A binder for the C-type lysozyme inhibitor domain-containing protein from Methylobacterium faces a mixed chemical problem. The site combines a strand edge offering backbone hydrogen bonds, exposed aromatic rings, several positive charges and a loop rich in glycine and proline.

Target sequence: MRCFVLLHALTGEPGAPPPEIYVNRDLITVATPVRLERGSAYAGANTLLSFNGNALRWVVETPAEVMRAPCVVGKGGPPD

Starting binder: LDPDTTQVELRRNKKGEVWAFAFDKKLGRFVRISKKPMTLEEGYNGMFDLQDEYPKVVVTLIILPKN

Here is the predicted structure of the unmutated complex.
């Protein structure tokens, strides 16, 4: 019961390219669509992910894209 | 791992090293919990192992671009 998906995080550093992240989609409690103004530290985010324990993650992907993302292969997974 | 831990982040820095961090509720910040760096392969595999061992902990791997 672990579906890690590859997404792109917004870290709050303006102008920085979004780093790749792997998150466990099974632990997401809410995927909230967001539209942020261009000057926002998280501009470019389309989703705010909520997890158990008040963990939050701003991501580039839309909620639909998060839900469609393939579960990555387990140990020995993508070498690239 | 502290049984009260709710979040673990595995972070690959720009040198290509992966370090593990746990969120410390008393300090309100992530603190490094690994004593030596890992490769990306080790971090990726460790992500699955941590999630299997601690099913309710939010485990994340974050990859900064290398340079």
């Amino acid at each position: 019961m672990r579906c890690f998906v590859l997404l792109h995080a917004l870290t709050g550093e303006p102008g920085a390219p979004p780093p790749e992240i792997y998150v466990n989609r099974d632990l997401i409690t809410v995927a909230t669509p967001v539209r942020l103004e261009r000057g926002s530290a998280y501009a470019g985010a389309n989703t705010l992910l909520s997890f158990n324990g008040n963990a939050l993650r701003w991501v580039v992907e839309t909620p639909a894209e998060v839900m469609r993302a393939p579960c990555v292969v387990g140990k020995g997974g993508p070498p690239d | 791992l502290d049984p009260d831990t709710t979040q673990v982040e595995l972070r690959r820095n720009k040198k290509g090293e992966v370090w593990a961090f746990a969120f410390d509720k008393k300090l309100g910040r992530f603190v490094r919990i690994s004593k030596k760096p890992m490769t990306l392969e080790e971090g990726y595999n460790g992500m699955f192992d941590l999630q299997d061992e601690y099913p309710k902990v939010v485990v994340t791997l974050i990859i900064l671009p290398k340079n």

The starting binder, our initial lead, pairs its fourth strand with target E20 and Y22 and lays its helix across target F4, Y22 and the loop beginning at V72. All structures and outcomes here are computed predictions, untested by experiment. Each design modifies the current lead, and residues belong to the binder unless marked as the target's.

## Design 1

Problem: Does V59I loosen the binder's hold?

Solution: No, the predicted hold is unaffected. On the fourth strand, valine only grazes target F4, Y22 and N24. Isoleucine adds a glancing contact with target V23, apparently too little to matter.

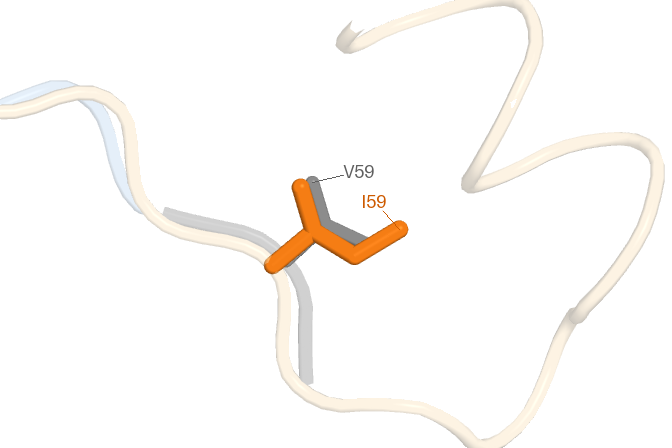
V59I, with the old side chain gray and the new orange; target residues, blue in other close-ups, are too distant to appear. The close-ups each come from a single predicted structure, whose polar contacts are dashed; only those that persist from model to model count as bonds in the text.

## Design 2

Problem: Would F48L hurt how the binder sticks?

Solution: No, it is expected to have no real effect. Leucine at this helix position still meets target R2 and F4 but loses target G74, while new contacts form elsewhere. The aromatic ring seems dispensable.

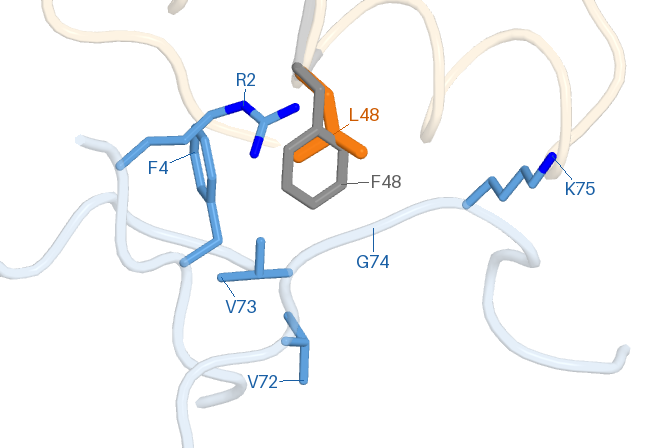
F48L beside target R2, F4 and V72 to K75.

## Design 3

Problem: Predict the consequence of F48M/D49E for target engagement.

Solution: Predicted engagement is essentially unchanged. In the helix, methionine retains only target F4, and glutamate loses the salt bridge D49 makes with target K75. N45 also loses its hydrogen bond to target G76, suggesting that neither polar link is essential.

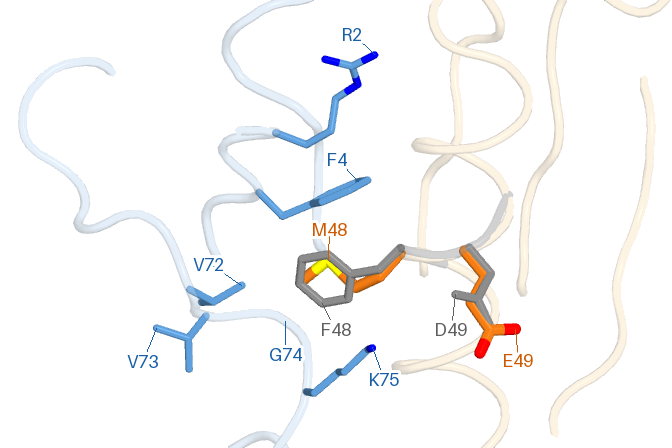
F48M/D49E near target R2, F4 and K75.

## Design 4

Problem: What's the binding verdict on V58E/I62P?

Solution: Unfavorable, with much weaker binding predicted. In the current lead's fourth strand, V58 rests against target F51, and I62 against target P19 and I21. The variant cannot be placed reliably. Glutamate brings charge to a nonpolar contact and proline lacks the backbone NH used in strand pairing, so either could be responsible.

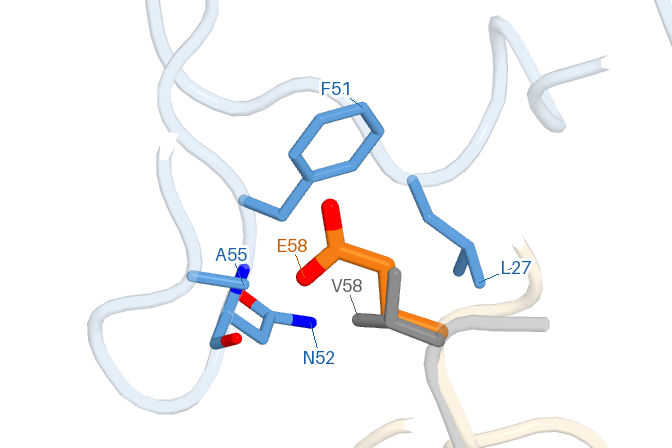
V58E overlaid on the earlier design's pose, near target L27, F51, N52 and A55.

## Design 5

Problem: Does I63L reduce the binder's grip?

Solution: No, the modelled grip is about the same. Leucine loses contact with target Y22 but still touches target E20 and keeps their backbone hydrogen bond, which may matter more at this strand position.

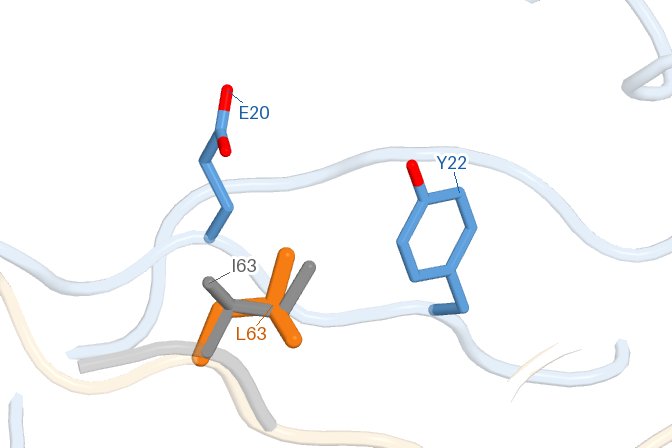
I63L beside target E20 and Y22.

## Design 6

Problem: Would N45D/L61I hurt binding?

Solution: Yes, it's predicted to hurt. In the helix, aspartate loses asparagine's hydrogen bond to the target G76 backbone and only brushes target K75. In the strand, isoleucine preserves leucine's packing and backbone bond with target Y22. The visible change is at position 45, but the two effects cannot be separated.

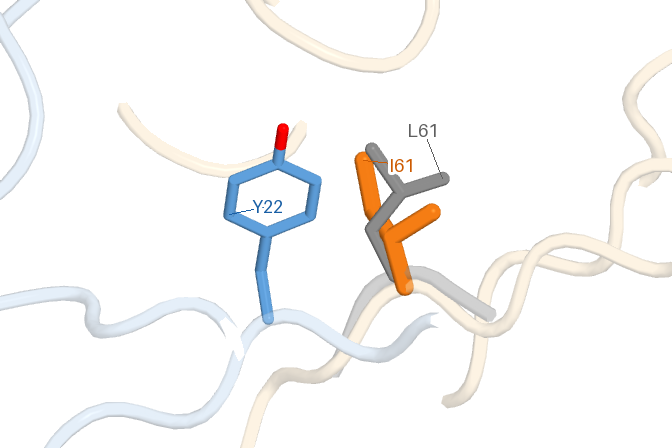
L61I against target Y22.

## Design 7

Problem: Predict how V59I/T60A affects engagement.

Solution: No real change is expected. I59 remains peripheral, while alanine trades threonine's faint contacts for a closer fit against target I21. Strand position 60 apparently does not need its hydroxyl.

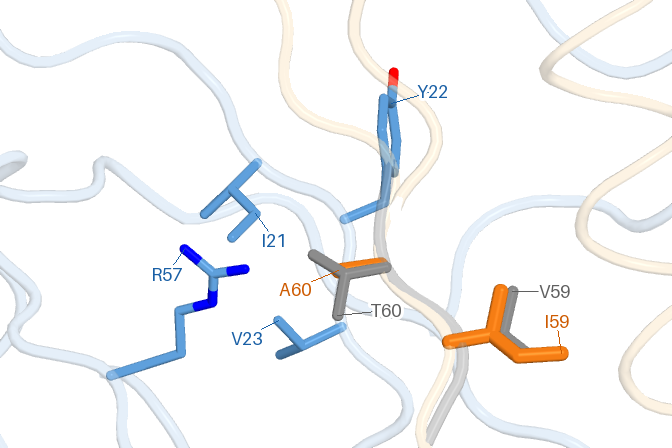
V59I/T60A with target I21, Y22, V23 and R57.

## Design 8

Problem: What's the verdict on E41R?

Solution: Favorable, with stronger binding predicted. Glutamate at this helix position has no lasting partner on the target. Arginine reaches target G76 and P79 and hydrogen-bonds to the backbone of target G77, while Y44 also gains target P79. A long hydrogen-bond donor plausibly suits this loop's exposed carbonyls. This design becomes the current lead.

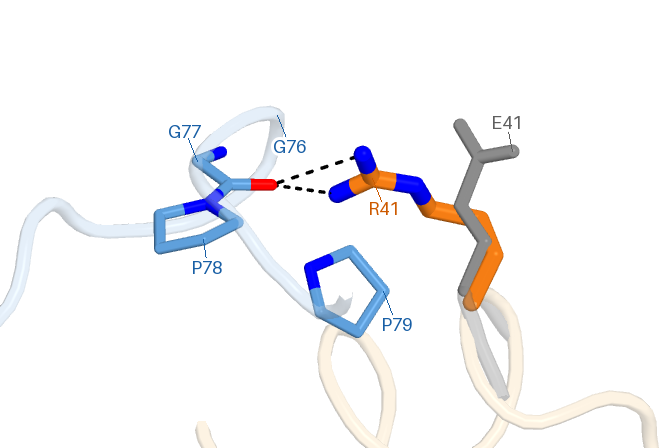
E41R beside target G76, G77, P78 and P79.

## Design 9

Problem: Does Y44F/V59I weaken the hold?

Solution: No, the predicted hold becomes firmer. In the helix, phenylalanine stays against target Y22, V72 and G77 but gives up target P78, P79 and tyrosine's hydrogen bond to target V73. F48 gains target V72 and V73, perhaps reflecting a better-seated helix, and I59 remains marginal. The earlier neutrality of V59I points toward Y44F, although that substitution is not tested alone. Both join E41R in the current lead.

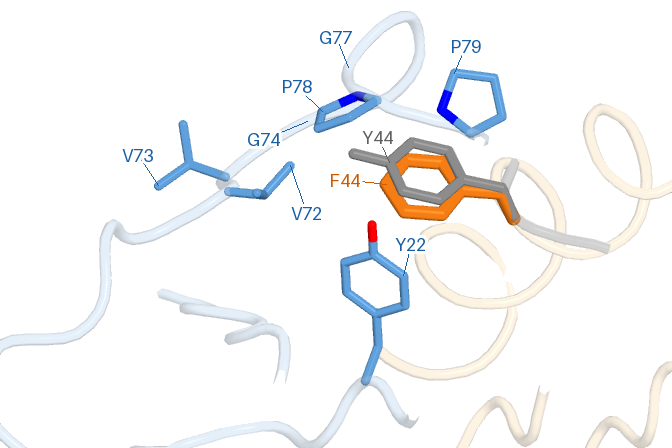
Y44F among target Y22, V72, V73, G77 and P79.

## Design 10

Problem: Would F44V hurt how the binder sticks?

Solution: Yes, it's predicted to hurt badly. Valine loses the ring's contacts with target Y22, V72 and G77, and helix neighbors L40, R41 and N45 lose loop contacts too. It is probably too short to bridge the target's strand and loop.

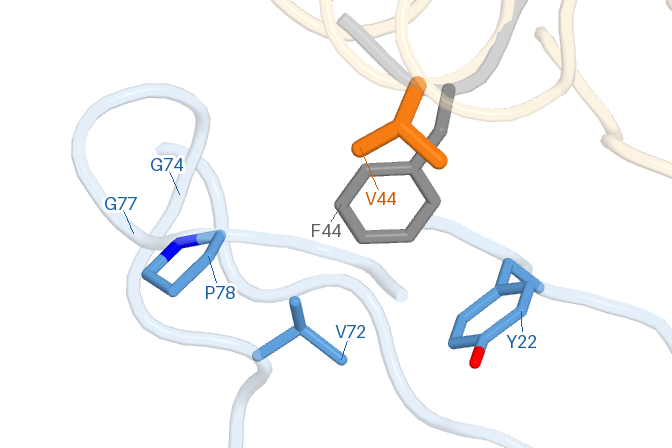
F44V with target Y22, V72 and G77.

## Design 11

Problem: Predict the consequence of M47F.

Solution: Engagement is expected to be far weaker. Both side chains reach from the helix to target F4 and Y22, so the contacts do not explain the drop. Flexible methionine may fit where a rigid ring strains the interface.

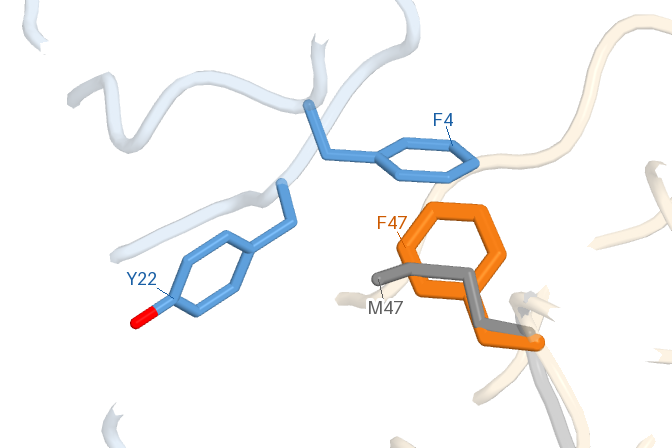
M47F against target F4 and Y22.

## Design 12

Problem: What's the binding verdict on E9F/L64R?

Solution: Unfavorable, with weaker computed binding. On the first strand, phenylalanine touches target R57 but cannot keep glutamate's salt bridge to it. At loop position 64, arginine loses leucine's nonpolar contact with target P19. Either loss could matter, despite new hydrogen bonds from Q7 and T60 to target R57.

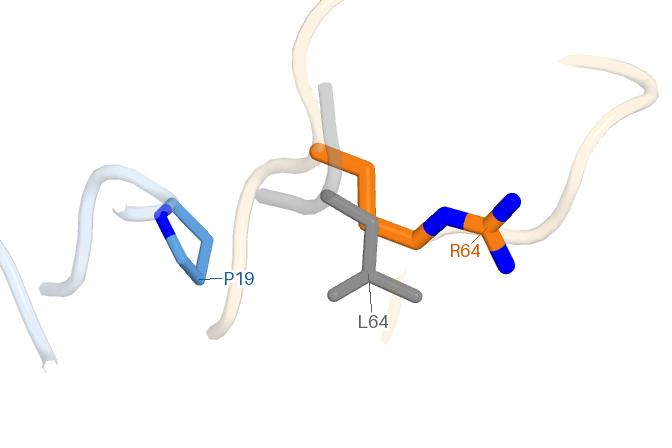
L64R near target P19.

## Design 13

Problem: Does R41L/T60V reduce the binder's hold?

Solution: Yes, the predicted hold falls sharply. Leucine cannot make arginine's hydrogen bond to target G77, loses target P79 and only skims target G76. Valine keeps threonine's contacts with target I21 and V23 and adds target R57. Losing arginine is the likelier cause given design 8, but valine may contribute.

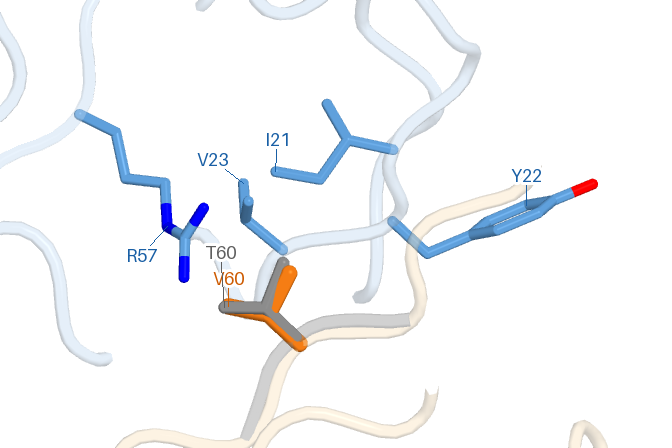
T60V beside target I21, Y22, V23 and R57.

## Design 14

Problem: Would R12Q/L61W hurt binding?

Solution: Yes, a large loss is predicted. First-strand position 12 goes from no stable contact to grazing target D80. Tryptophan keeps the packing and backbone bond with target Y22, but M47 loses that same residue, and I62 and L64 lose target P19. The bulky ring may displace its neighbors, though R12Q cannot be excluded.

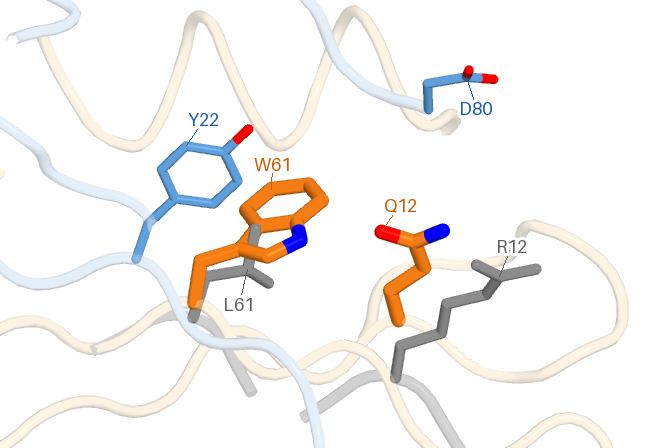
R12Q/L61W with target Y22 and D80.

## Design 15

Problem: Predict how F48L/T60S affects engagement.

Solution: Modelled engagement stays about level. Leucine drops target V72 and V73 but retains the ring's other partners and adds a backbone hydrogen bond with target R2. Serine exchanges contact with target V23 for a hydrogen bond to target R57. Both positions again look tolerant.

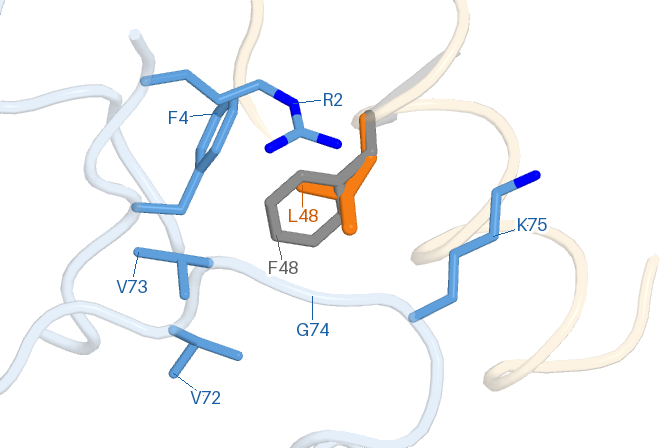
F48L with target R2, F4 and V72 to K75.

## Design 16

Problem: What's the verdict on N45E/V57I?

Solution: Unfavorable, with weaker binding expected. Glutamate still meets target K75 but loses the bond to target G76, and R41 slips from target G76 and P79. Loop position 57 hardly reaches target L27 either way. Designs 3 and 15 lose the same bond without penalty, so negative charge near the loop's carbonyls may be the trouble, although V57I could contribute.

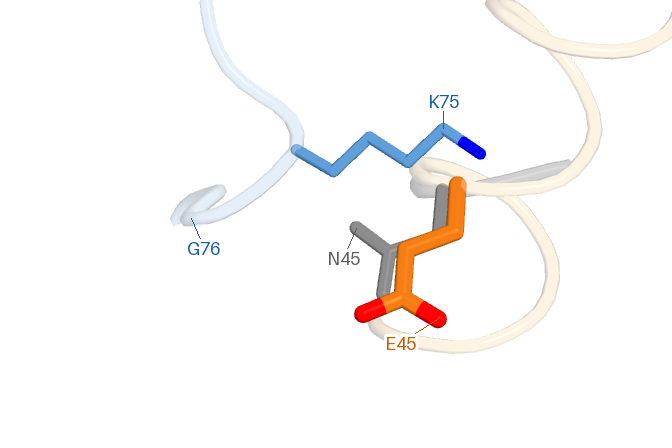
N45E beside target K75 and G76.

## What this target wants

The best design overall is design 9, carrying E41R/Y44F/V59I, with far stronger predicted binding than the starting binder.

Final sequence: LDPDTTQVELRRNKKGEVWAFAFDKKLGRFVRISKKPMTLREGFNGMFDLQDEYPKVVITLIILPKN

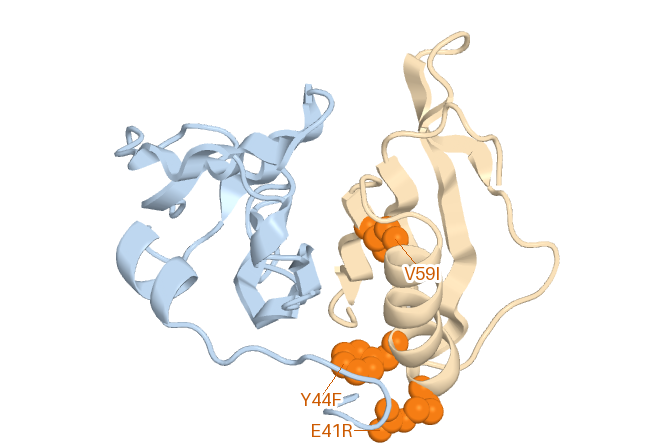
The final complex, with the target pale blue, the binder pale orange and side chains that differ from the start as orange spheres.

The predictions favor an intact fourth strand, with L61 and I63 making backbone bonds to target Y22 and E20. Around them, nonpolar V58 covers target F51, I62 and L64 cover target P19, and acidic E9 pairs with target R57. In the helix, they favor arginine at 41 to reach the target loop's backbone, phenylalanine at 44 to span target Y22 and V72, flexible methionine at 47 against target F4 and Y22, and neutral asparagine at 45. Positions 48, 59 and 63 accept similar nonpolar side chains, and 60 accepts small ones.

The clearest changes to avoid are shrinking 44 to valine and putting phenylalanine at 47. On evidence from paired substitutions only, the predictions also discourage leucine at 41, acids at 45 or 58, tryptophan at 61, proline at 62, arginine at 64 and removal of the charge at 9.